Engineer: The target is a DUF4347 domain-containing protein from Cyanophyceae, possibly just one domain of it: MIALDTQEVASDATTLASYTLVVIDTAVEDYPFLVDGVVQGATVLVLDRDRDGIEQTSQAILDLGCNVTSLHLVAHGSPGCLHLGNTELSLQTIESYSLHLTSWFLPSWFYASQNSVIPTLYLYSCCAVSGEAGAELMHRLHDLTGARVAASTVPLGAVDQVNNWELNAVIATRSTDAFTPQLPFLADTLANYAGVLV

The starting nanobody, numbered sequentially along its chain, is: QVQLQESGGGLVQPGGSLRLSCAASGRIPNIVAASWFRQAPGKEREFVAVAISLGGKTFYADSVQGRFTVSRDDAKNTVYLQMNSLKPEDTAVYYCAIYGIYRGGEQYPYWGQGTQVTVSS

Backbone model:
Amino acid sequence: MIALDTQEVASDATTLASYTLVVIDTAVEDYPFLVDGVVQGATVLVLDRDRDGIEQTSQAILDLGCNVTSLHLVAHGSPGCLHLGNTELSLQTIESYSLHLTSWFLPSWFYASQNSVIPTLYLYSCCAVSGEAGAELMHRLHDLTGARVAASTVPLGAVDQVNNWELNAVIATRSTDAFTPQLPFLADTLANYAGVLV
Amino acid sequence: QVQLQESGGGLVQPGGSLRLSCAASGRIPNIVAASWFRQAPGKEREFVAVAISLGGKTFYADSVQGRFTVSRDDAKNTVYLQMNSLKPEDTAVYYCAIYGIYRGGEQYPYWGQGTQVTVSS
């Protein structure tokens, strides 16, 4: 009897996409190109630039049944500050969003006995995570969300005509946990996106 | 710290109803979620229902969907579980739990002491 678990392999790939929310801010260059390149099964939220982006994100998570385990914030930032719709996520604002942030990954309260999926928050702005303030912002996001936080210390996208999508900065509860970032975009989209995320 | 006390348990016949209460006292945090769990003898604690503060959303275990209703009265700092159409398999100790955030950064799940519910003819 072959002990292959083909059901688990297929379920893991499909399950991850179905628990993925990709939030895209409209200040991102050519954001429709990124929208069109999101993998099948993932949910896309394009932020209304005139509304609070954290509130819109929270509402999308609630509408998905609080079942998101992979959340991607595709947006620009400035030092220590992520721009989302008409608001900023920074050390100055993070406490006022504590109810939102702690609610983003509540599925662990609903699972019967085991939640083997570690929730992950992906930040696509290197500026937001830069410097002492940015490093602290990542830690505060980890503390409030309970999620692993992954970001890049350098710009993503078409940097010097080389498409870089490496997420090299990670905050996690256990430093020994293996982690391979799962980007929610088709390979052709990653290769051909002409913008830069800062 | 918040202290949680359940009440309203007891003996009830099959098909009957009970309403459990969970009163929060002491230093009450910003409540992110309020939930009910239960544990039958010899079994592991299992999820029953949750009321999420953001958006007012509620979720239920399949075994109680349509029969149980979770609600909150924030003015009284109390969480309720209305249990209708009770069955012998609903017999358990019911626990209230709150996930909360204090100003000053502390965040913990907090548990009540439990209240016994027995469904028997």
């Amino acid at each position: 009897m072959i002990a292959l678990d083909t059901q688990e392999v297929a379920s893991d790939a499909t399950t991850l996409a179905s628990y993925t929310l990709v939030v895209i801010d409209t200040a991102v260059e050519d954001y429709p190109f990124l929208v069109d390149g999101v993998v099948q099964g993932a949910t896309v939220l394009v932020l209304d630039r005139d509304r609070d982006g954290i509130e819109q994100t929270s509402q999308a998570i609630l509408d998905l049944g609080c079942n998101v385990t992979s959340l991607h914030l595709v947006a620009h930032g400035s030092p220590g500050c992520l721009h989302l719709g008409n608001t900023e996520l920074s050390l100055q604002t993070i406490e006022s969003y504590s109810l939102h942030l702690t609610s983003w990954f509540l599925p662990s309260w609903f699972y019967a006995s085991q939640n083997s999926v570690i929730p992950t928050l992906y930040l696509y702005s290197c500026c937001a995570v830069s410097g002492e303030a940015g490093a602290e912002l990542m830690h505060r996001l980890h503390d409030l969300t309970g999620a692993r936080v992954a970001a890049s210390t350098v710009p993503l996208g078409a940097v010097d005509q080389v498409n870089n999508w490496e997420l090299n900065a990670v905050i996690a509860t256990r430093s020994t946990d293996a982690f391979t970032p799962q980007l929610p975009f088709l390979a052709d989209t990653l290769a051909n996106y002409a913008g830069v995320l800062v | 710290q918040v202290q949680l006390q359940e009440s309203g348990g007891g003996l009830v016949q099959p098909g009957g109803s009970l309403r459990l209460s969970c009163a929060a006292s002491g230093r009450i945090p910003n409540i992110v979620a309020a939930s009910w769990f239960r544990q039958a003898p010899g079994k592991e604690r299992e999820f029953v229902a949750v009321a999420i503060s953001l958006g007012g959303k509620t979720f239920y275990a399949d075994s109680v969907q349509g029969r149980f209703t979770v609600s909150r009265d924030d003015a009284k700092n109390t969480v309720y579980l209305q249990m209708n159409s009770l069955k012998p398999e609903d017999t358990a100790v019911y626990y209230c739990a709150i996930y909360g955030i204090y100003r000053g950064g502390e965040q913990y799940p907090y548990w009540g002491q439990g209240t016994q519910v027995t469904v028997s003819s």

Analyst: All structures and binding effects here are computational predictions, with no experimental measurements behind them.

Engineer: What happens with Ala33Val in CDR1 and Gly55Thr in CDR2?

Analyst: The pair is predicted to be very harmful. Originally, Ala33 rests against the target's Trp109 and Gly55 grazes its Leu62, but the variant cannot be placed reliably. Either branched side chain might crowd its site. The starting design remains the running best.

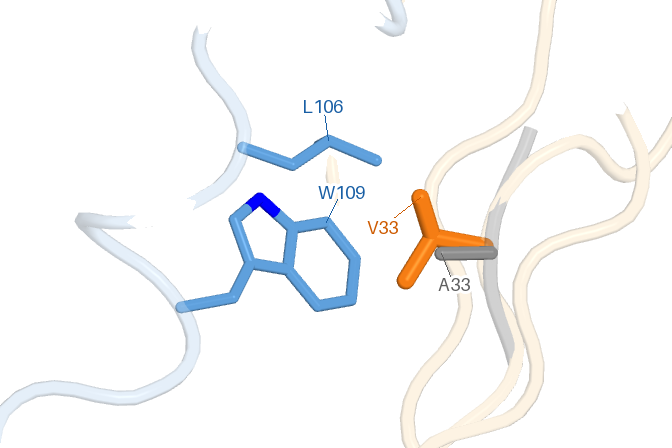
Ala33Val near target Leu106 and Trp109, laid onto the earlier pose, with the old side chain gray, the new one orange and target residues blue. Here and below, any dashes link polar atoms that lie close in one sampled model; some don't hold up in repeat predictions, and the text doesn't count them.

Engineer: And Ala33Thr with Ser35Gly, both in CDR1?

Analyst: This design is predicted to destabilize the complex. Both original residues lie against the target's Trp109, whereas Thr33 only brushes it and Gly35 has no lasting contact. Leaving that large ring less covered is the likely cost.

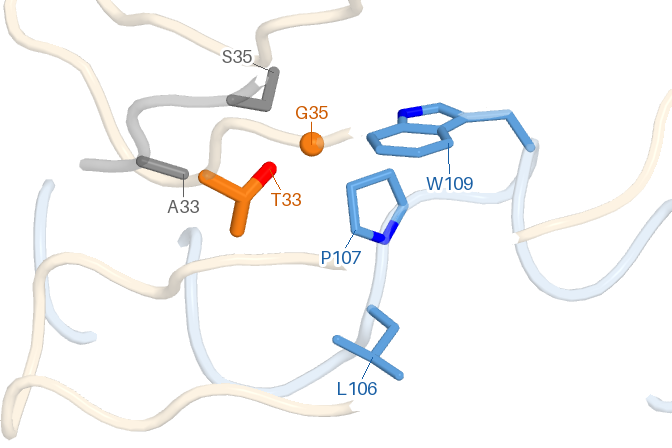
Ala33Thr and Ser35Gly with target Leu106, Pro107 and Trp109.

Engineer: What about Val32Trp in CDR1 and Ile101Tyr in CDR3?

Analyst: They are predicted to destabilize the complex severely. Val32 sits on the target's Leu99, Thr102 and Ser103; tryptophan gives up Leu99 and reaches Leu106 and Pro107. Tyr101 keeps isoleucine's contact with target Thr102 and adds Ser98. However, the nanobody shifts, Ile52 leaves target Cys66, and Gln107 loses its hydrogen bond to the backbone of target Asp143. The rings may be too bulky together.

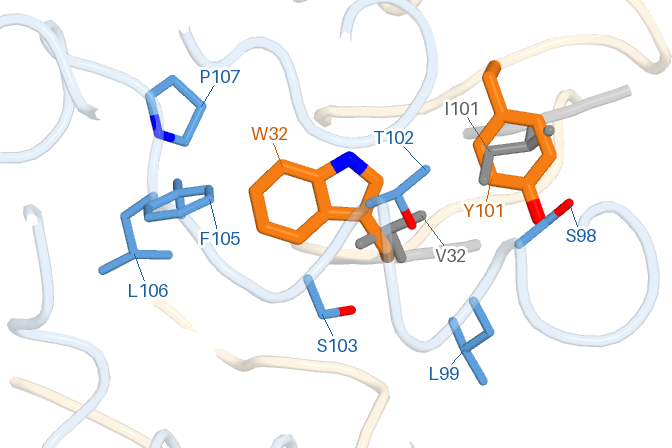
Val32Trp and Ile101Tyr with target Ser98, Leu99, Thr102, Ser103, Leu106 and Pro107.

Engineer: How does Leu54Met in CDR2 fare with Ile98Phe in CDR3?

Analyst: That combination is predicted to be very harmful. Leu54 nestles among the target's Leu62, Leu99, His100 and Ser103. In a shifted pose, methionine gains Ser58 but loses Leu99 and His100, while Phe98 loses isoleucine's faint touch on target Trp109. Branched leucine may fill its site better than a flexible, unbranched chain.

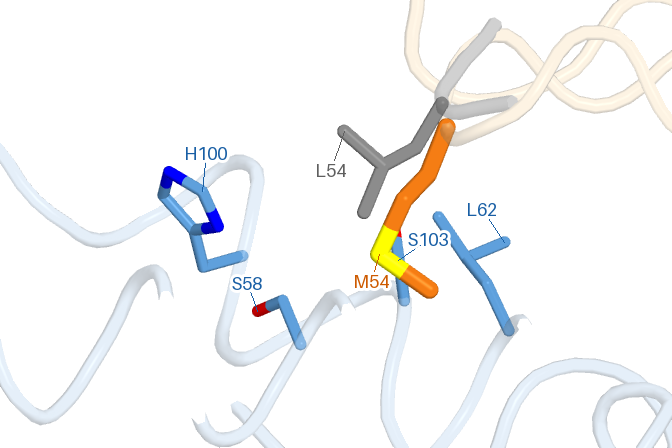
Leu54Met with target Ser58, Leu62, His100 and Ser103, the old binder laid onto the new pose.

Engineer: What do Ile31Leu in CDR1 and Gly55Ser in CDR2 do?

Analyst: They are predicted to be harmful. Residue 31 skims the target's Leu99 either way, and Ser55 meets target Leu62 more fully than glycine does. Elsewhere, though, the nanobody's Phe47 comes off target Phe110 and its Ile52 off Cys66, which may outweigh that small gain.

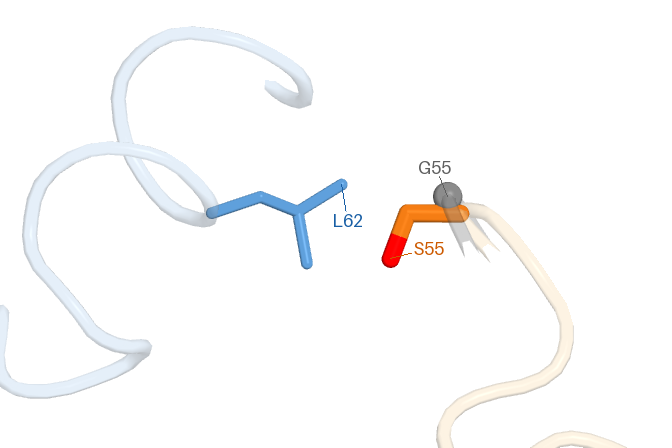
Gly55Ser beside target Leu62.

Engineer: Suppose we take Gly55Phe in CDR2 with Ile101Leu in CDR3.

Analyst: This design is predicted to stabilize the complex, and it becomes the running best. Where glycine hardly reaches the target's Leu62, phenylalanine lies across its helical residues Glu55, Ser58, Gln59, Leu62 and His100. Leu101 keeps target Thr102 and adds Ser98. The nanobody's Ser53 gains target Leu99, although Ile52 loses Cys66. Burying surface under the new ring is a plausible benefit, but both substitutions could contribute, and both carry forward.

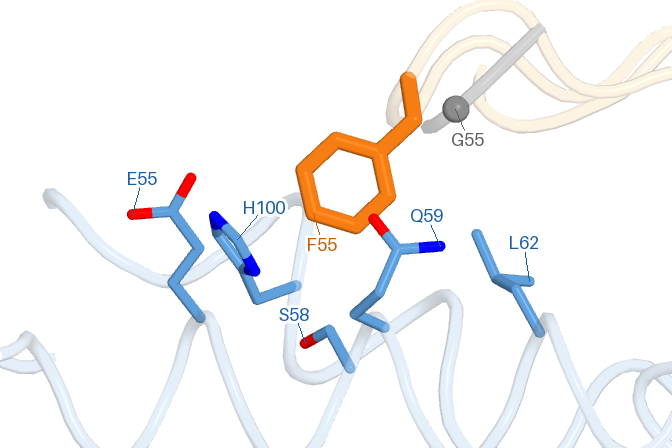
Gly55Phe with target Glu55, Ser58, Gln59, Leu62 and His100.

Engineer: From there, what about Pro29Gly in CDR1 and Phe55Gly?

Analyst: The pair is predicted to be harmful. Residue 29 has no persistent target contact in either form, while glycine at 55 reduces the ring's broad footprint to a light touch on target Leu62. That supports a role for the ring, although losing proline could also loosen CDR1.

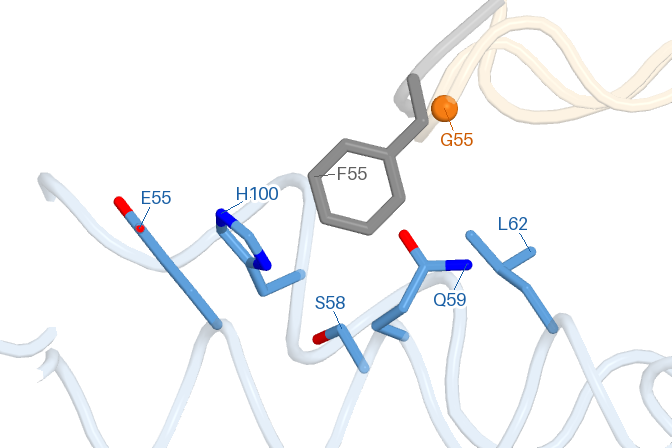
Phe55Gly with target Glu55, Ser58, Gln59, Leu62 and His100.

Engineer: And Phe59Val in CDR2 with Gly104Asn in CDR3?

Analyst: Together they are predicted to destabilize the complex. Phe59 lies against Gly65 in a target loop, which the shorter valine apparently cannot reach. Asn104 also loses glycine's marginal contact with target Asp143, so neither new residue holds onto the target.

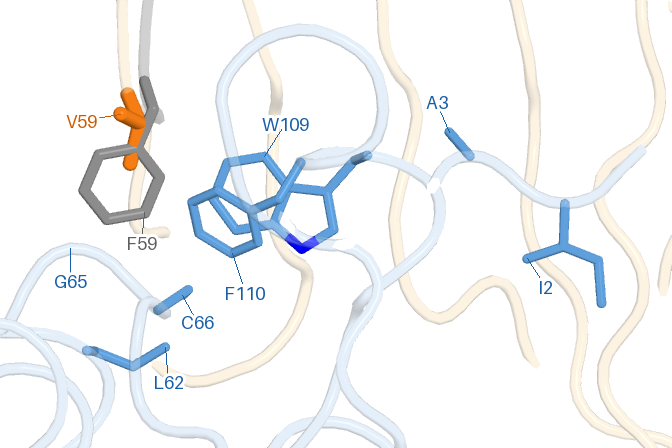
Phe59Val with target Ile2, Leu62, Gly65, Cys66, Trp109 and Phe110.

Engineer: What comes of Phe55Pro with Tyr102Thr in CDR3?

Analyst: This design is predicted to be severely harmful. No dependable binding arrangement emerges, so the new contacts are unknown. Tyr102 has no regular target partner to lose, which casts suspicion on proline: it removes the aromatic ring and constrains the CDR2 backbone.

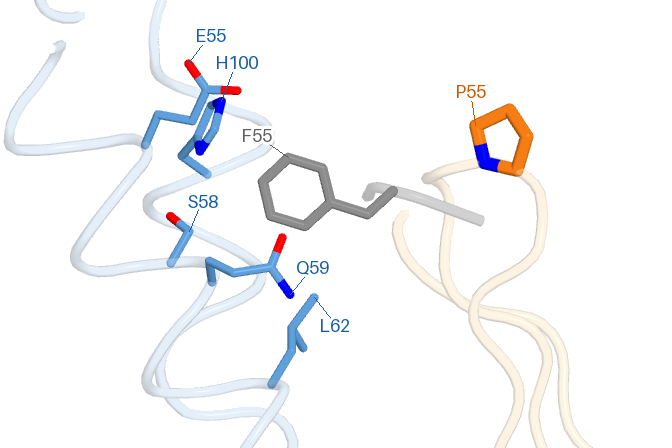
Phe55Pro laid onto the earlier pose, with target Glu55, Ser58, Gln59, Leu62 and His100.

Engineer: How about Tyr99Arg and Tyr102Phe, both in CDR3?

Analyst: They are predicted to be harmless, with about the same result as the running best, which stays. Arginine keeps tyrosine's contacts with target Leu106 and Trp109, perhaps through its long hydrocarbon stem. Phe102 newly meets target Asp143, Leu144 and Gly146, while the nanobody's Ser53 loses target Leu99. Gains and losses may cancel.

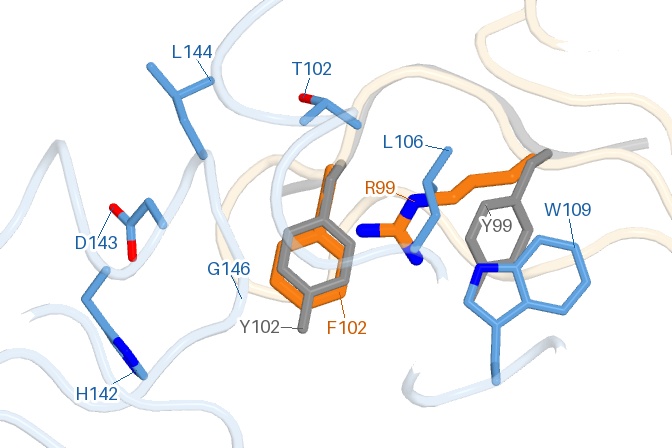
Tyr99Arg and Tyr102Phe with target Leu106, Trp109, Asp143, Leu144 and Gly146.

Engineer: What is the effect of Val50Asp and Phe59Asn in CDR2?

Analyst: These are predicted to destabilize the complex. Val50 contacts the target's Phe110 and Phe59 its Gly65, but their replacements merely graze Tyr111 and Cys66, respectively. Charged and polar groups are probably poor substitutes on this largely nonpolar surface.

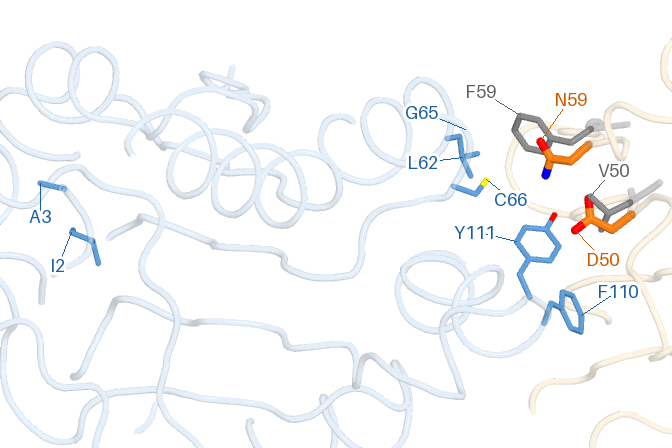
Val50Asp and Phe59Asn with target Ile2, Gly65, Cys66, Phe110 and Tyr111.

Engineer: And Ala97Leu with Gly104Ser in CDR3?

Analyst: This design is predicted to be harmful. Leu97 trades alanine's faint contact with target Trp109 for a fuller one with Phe110, and the nanobody's Phe47 gains target Tyr111. Ser104 loses only a light touch on target Asp143. These contacts do not explain the decline.

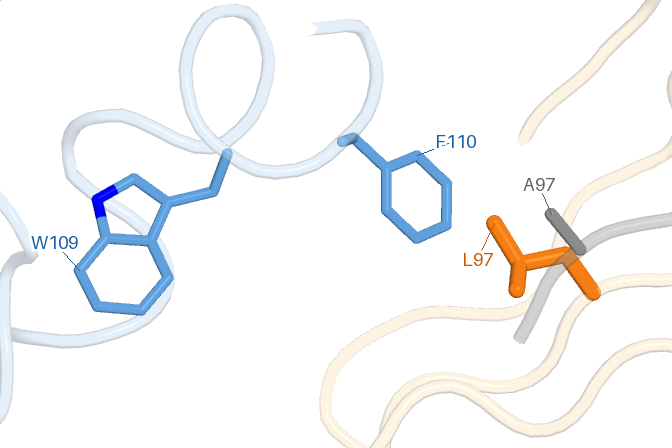
Ala97Leu with target Trp109 and Phe110.

Engineer: What about Ser53Asn in CDR2 and Gly105Leu in CDR3?

Analyst: They are predicted to be harmless but bring no clear gain, so neither is kept. Asparagine rests on target Leu99 as serine does, and residue 105 swaps a glancing contact with target Asp143 for one with Thr173. Little changes at the interface.

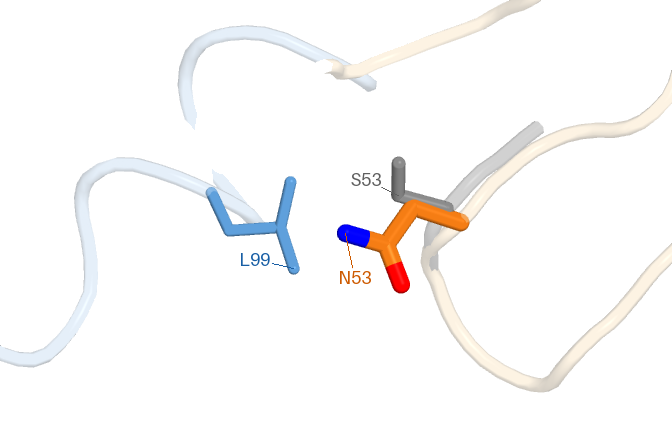
Ser53Asn beside target Leu99.

Engineer: How do Leu54His and Phe55His fare in CDR2?

Analyst: The pair is predicted to destabilize the complex greatly. Leucine and phenylalanine jointly cover the target's Leu62, His100 and nearby residues, whereas the histidine variant has no trustworthy placement. Polar rings probably suit this patch less well than hydrocarbon side chains do.

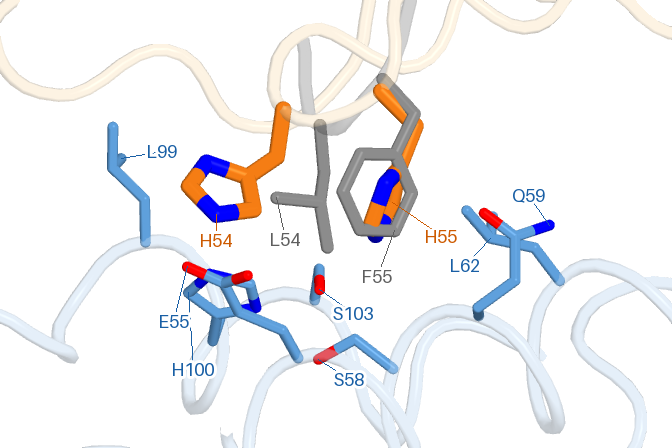
Leu54His and Phe55His with target Glu55, Ser58, Gln59, Leu62, Leu99, His100 and Ser103.

Engineer: And Phe55Gly paired with Tyr102Gly?

Analyst: That is predicted to be harmful. Residue 55 again retains only a trace of contact with target Leu62, and residue 102 has no stable partner before or after. The nanobody's Ile52 regains target Cys66, but Val32 loses Leu99 and Leu101 loses Ser98. Two setbacks sharing Phe55Gly strengthen the case for the ring.

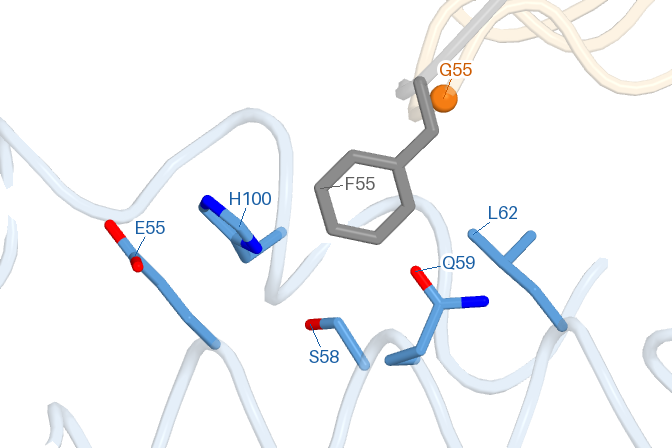
Phe55Gly shown against target Glu55, Ser58, Gln59, Leu62 and His100.

Engineer: What happens with Tyr99Leu and Gln107Lys in CDR3?

Analyst: This design is predicted to be helpful and becomes the running best, with both substitutions retained. Tyr99 contacts the target's Leu106 and Trp109, whereas leucine lies against Trp109 and Phe110. Residue 107 goes from skimming target Thr102 and Thr145 to skimming Trp109. The nanobody also shifts, bringing framework Phe47 onto target Ile2 and Leu4, and Pro109 onto target Phe110. Better hydrophobic packing may explain the gain, though neither substitution can be credited alone.

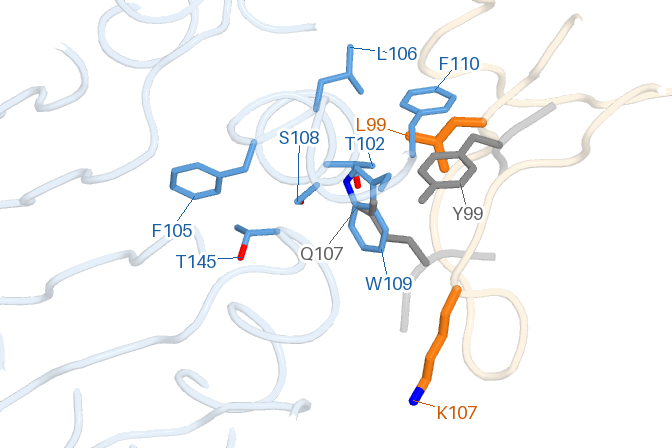
Tyr99Leu and Gln107Lys with target Thr102, Leu106, Trp109, Phe110 and Thr145.

Engineer: On that background, what do Leu54Asp and Leu99Val do?

Analyst: They are predicted to be very harmful. The nanobody's Leu54 sits on target Leu62, Leu99 and His100, and its own Leu99 on target Trp109 and Phe110; the variant gives no reliable pose. Burying aspartate's charge would probably be costly, and valine may be too short to reach the aromatic rings.

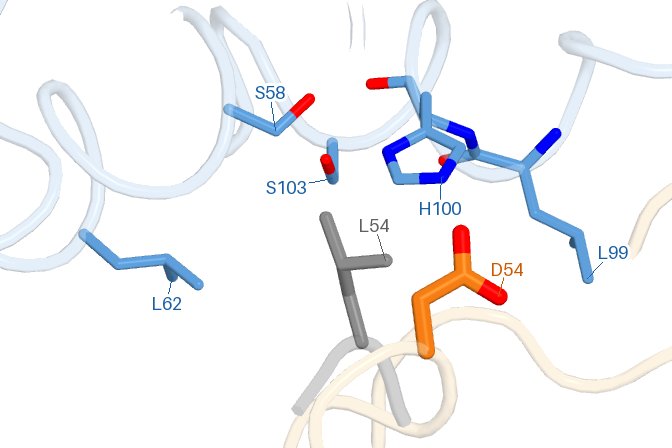
Leu54Asp with target Ser58, Leu62, Leu99, His100 and Ser103.

Engineer: What about Lys57Met in CDR2 with Tyr102His in CDR3?

Analyst: These are predicted to destabilize the complex. Methionine contacts target Leu62 as lysine does, and residue 102 still lacks a consistent partner. Elsewhere, the nanobody's Ser35 gains a hydrogen bond to the backbone of target Phe110, and Phe47 and Val50 reach target Tyr111. However, Phe47 loses target Ile2 and Leu4, and Phe59 also loses Ile2. Those hydrophobic contacts may be worth more than their replacements.

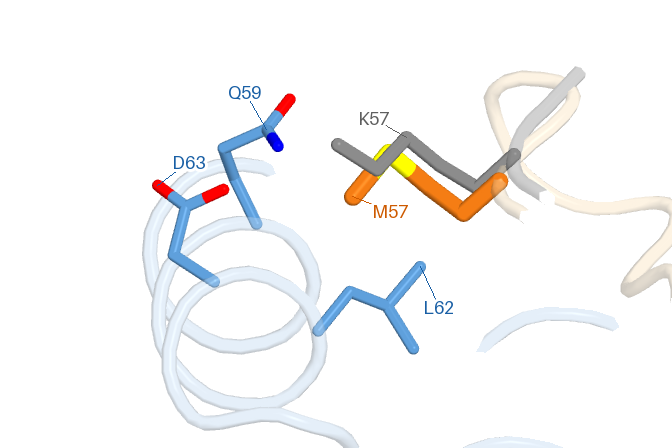
Lys57Met with target Gln59, Leu62 and Asp63.

Engineer: Which design is best overall?

Analyst: The one carrying Gly55Phe, Tyr99Leu, Ile101Leu and Gln107Lys. It is predicted to be far better than the start, with a confidently modelled interface: QVQLQESGGGLVQPGGSLRLSCAASGRIPNIVAASWFRQAPGKEREFVAVAISLFGKTFYADSVQGRFTVSRDDAKNTVYLQMNSLKPEDTAVYYCAILGLYRGGEKYPYWGQGTQVTVSS

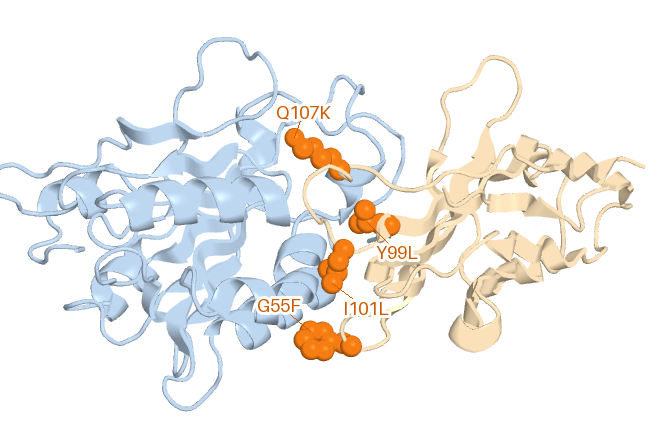
The whole final complex, with the target pale blue, the binder pale orange and side chains that differ from the start as orange spheres.

Engineer: So what does this target want from a binder?

Analyst: The predictions favor hydrophobic side chains fitted to its helices and adjoining loops. In CDR2, that means leucine at 54 against target Leu62, Leu99 and His100, and phenylalanine at 55 across target Ser58, Gln59, Leu62 and His100. The nanobody's Val32 and Leu101 supply moderately sized side chains around target Leu99 and Thr102.

The target's Trp109 and Phe110 form another focus, covered by the nanobody's Leu99 and Pro109, with Ser35, Phe37, Ala97 and Trp111 also surrounding Phe110. Nearby, the binder's small Ala33 and its Ile52 meet target Leu106. Its aromatic Phe47 covers target Ile2 and Leu4, while Phe59 reaches Ile2, Gly65 and Cys66.

The predictions disfavor polar or charged replacements at binder positions 50, 54 and 59, glycine, proline or histidine at 55, branching at 33, and large rings at 32 and 101 together. Because the substitutions come in pairs, these preferences are inferences. Extra contacts alone are an unreliable guide, especially when existing hydrophobic packing is lost to make them.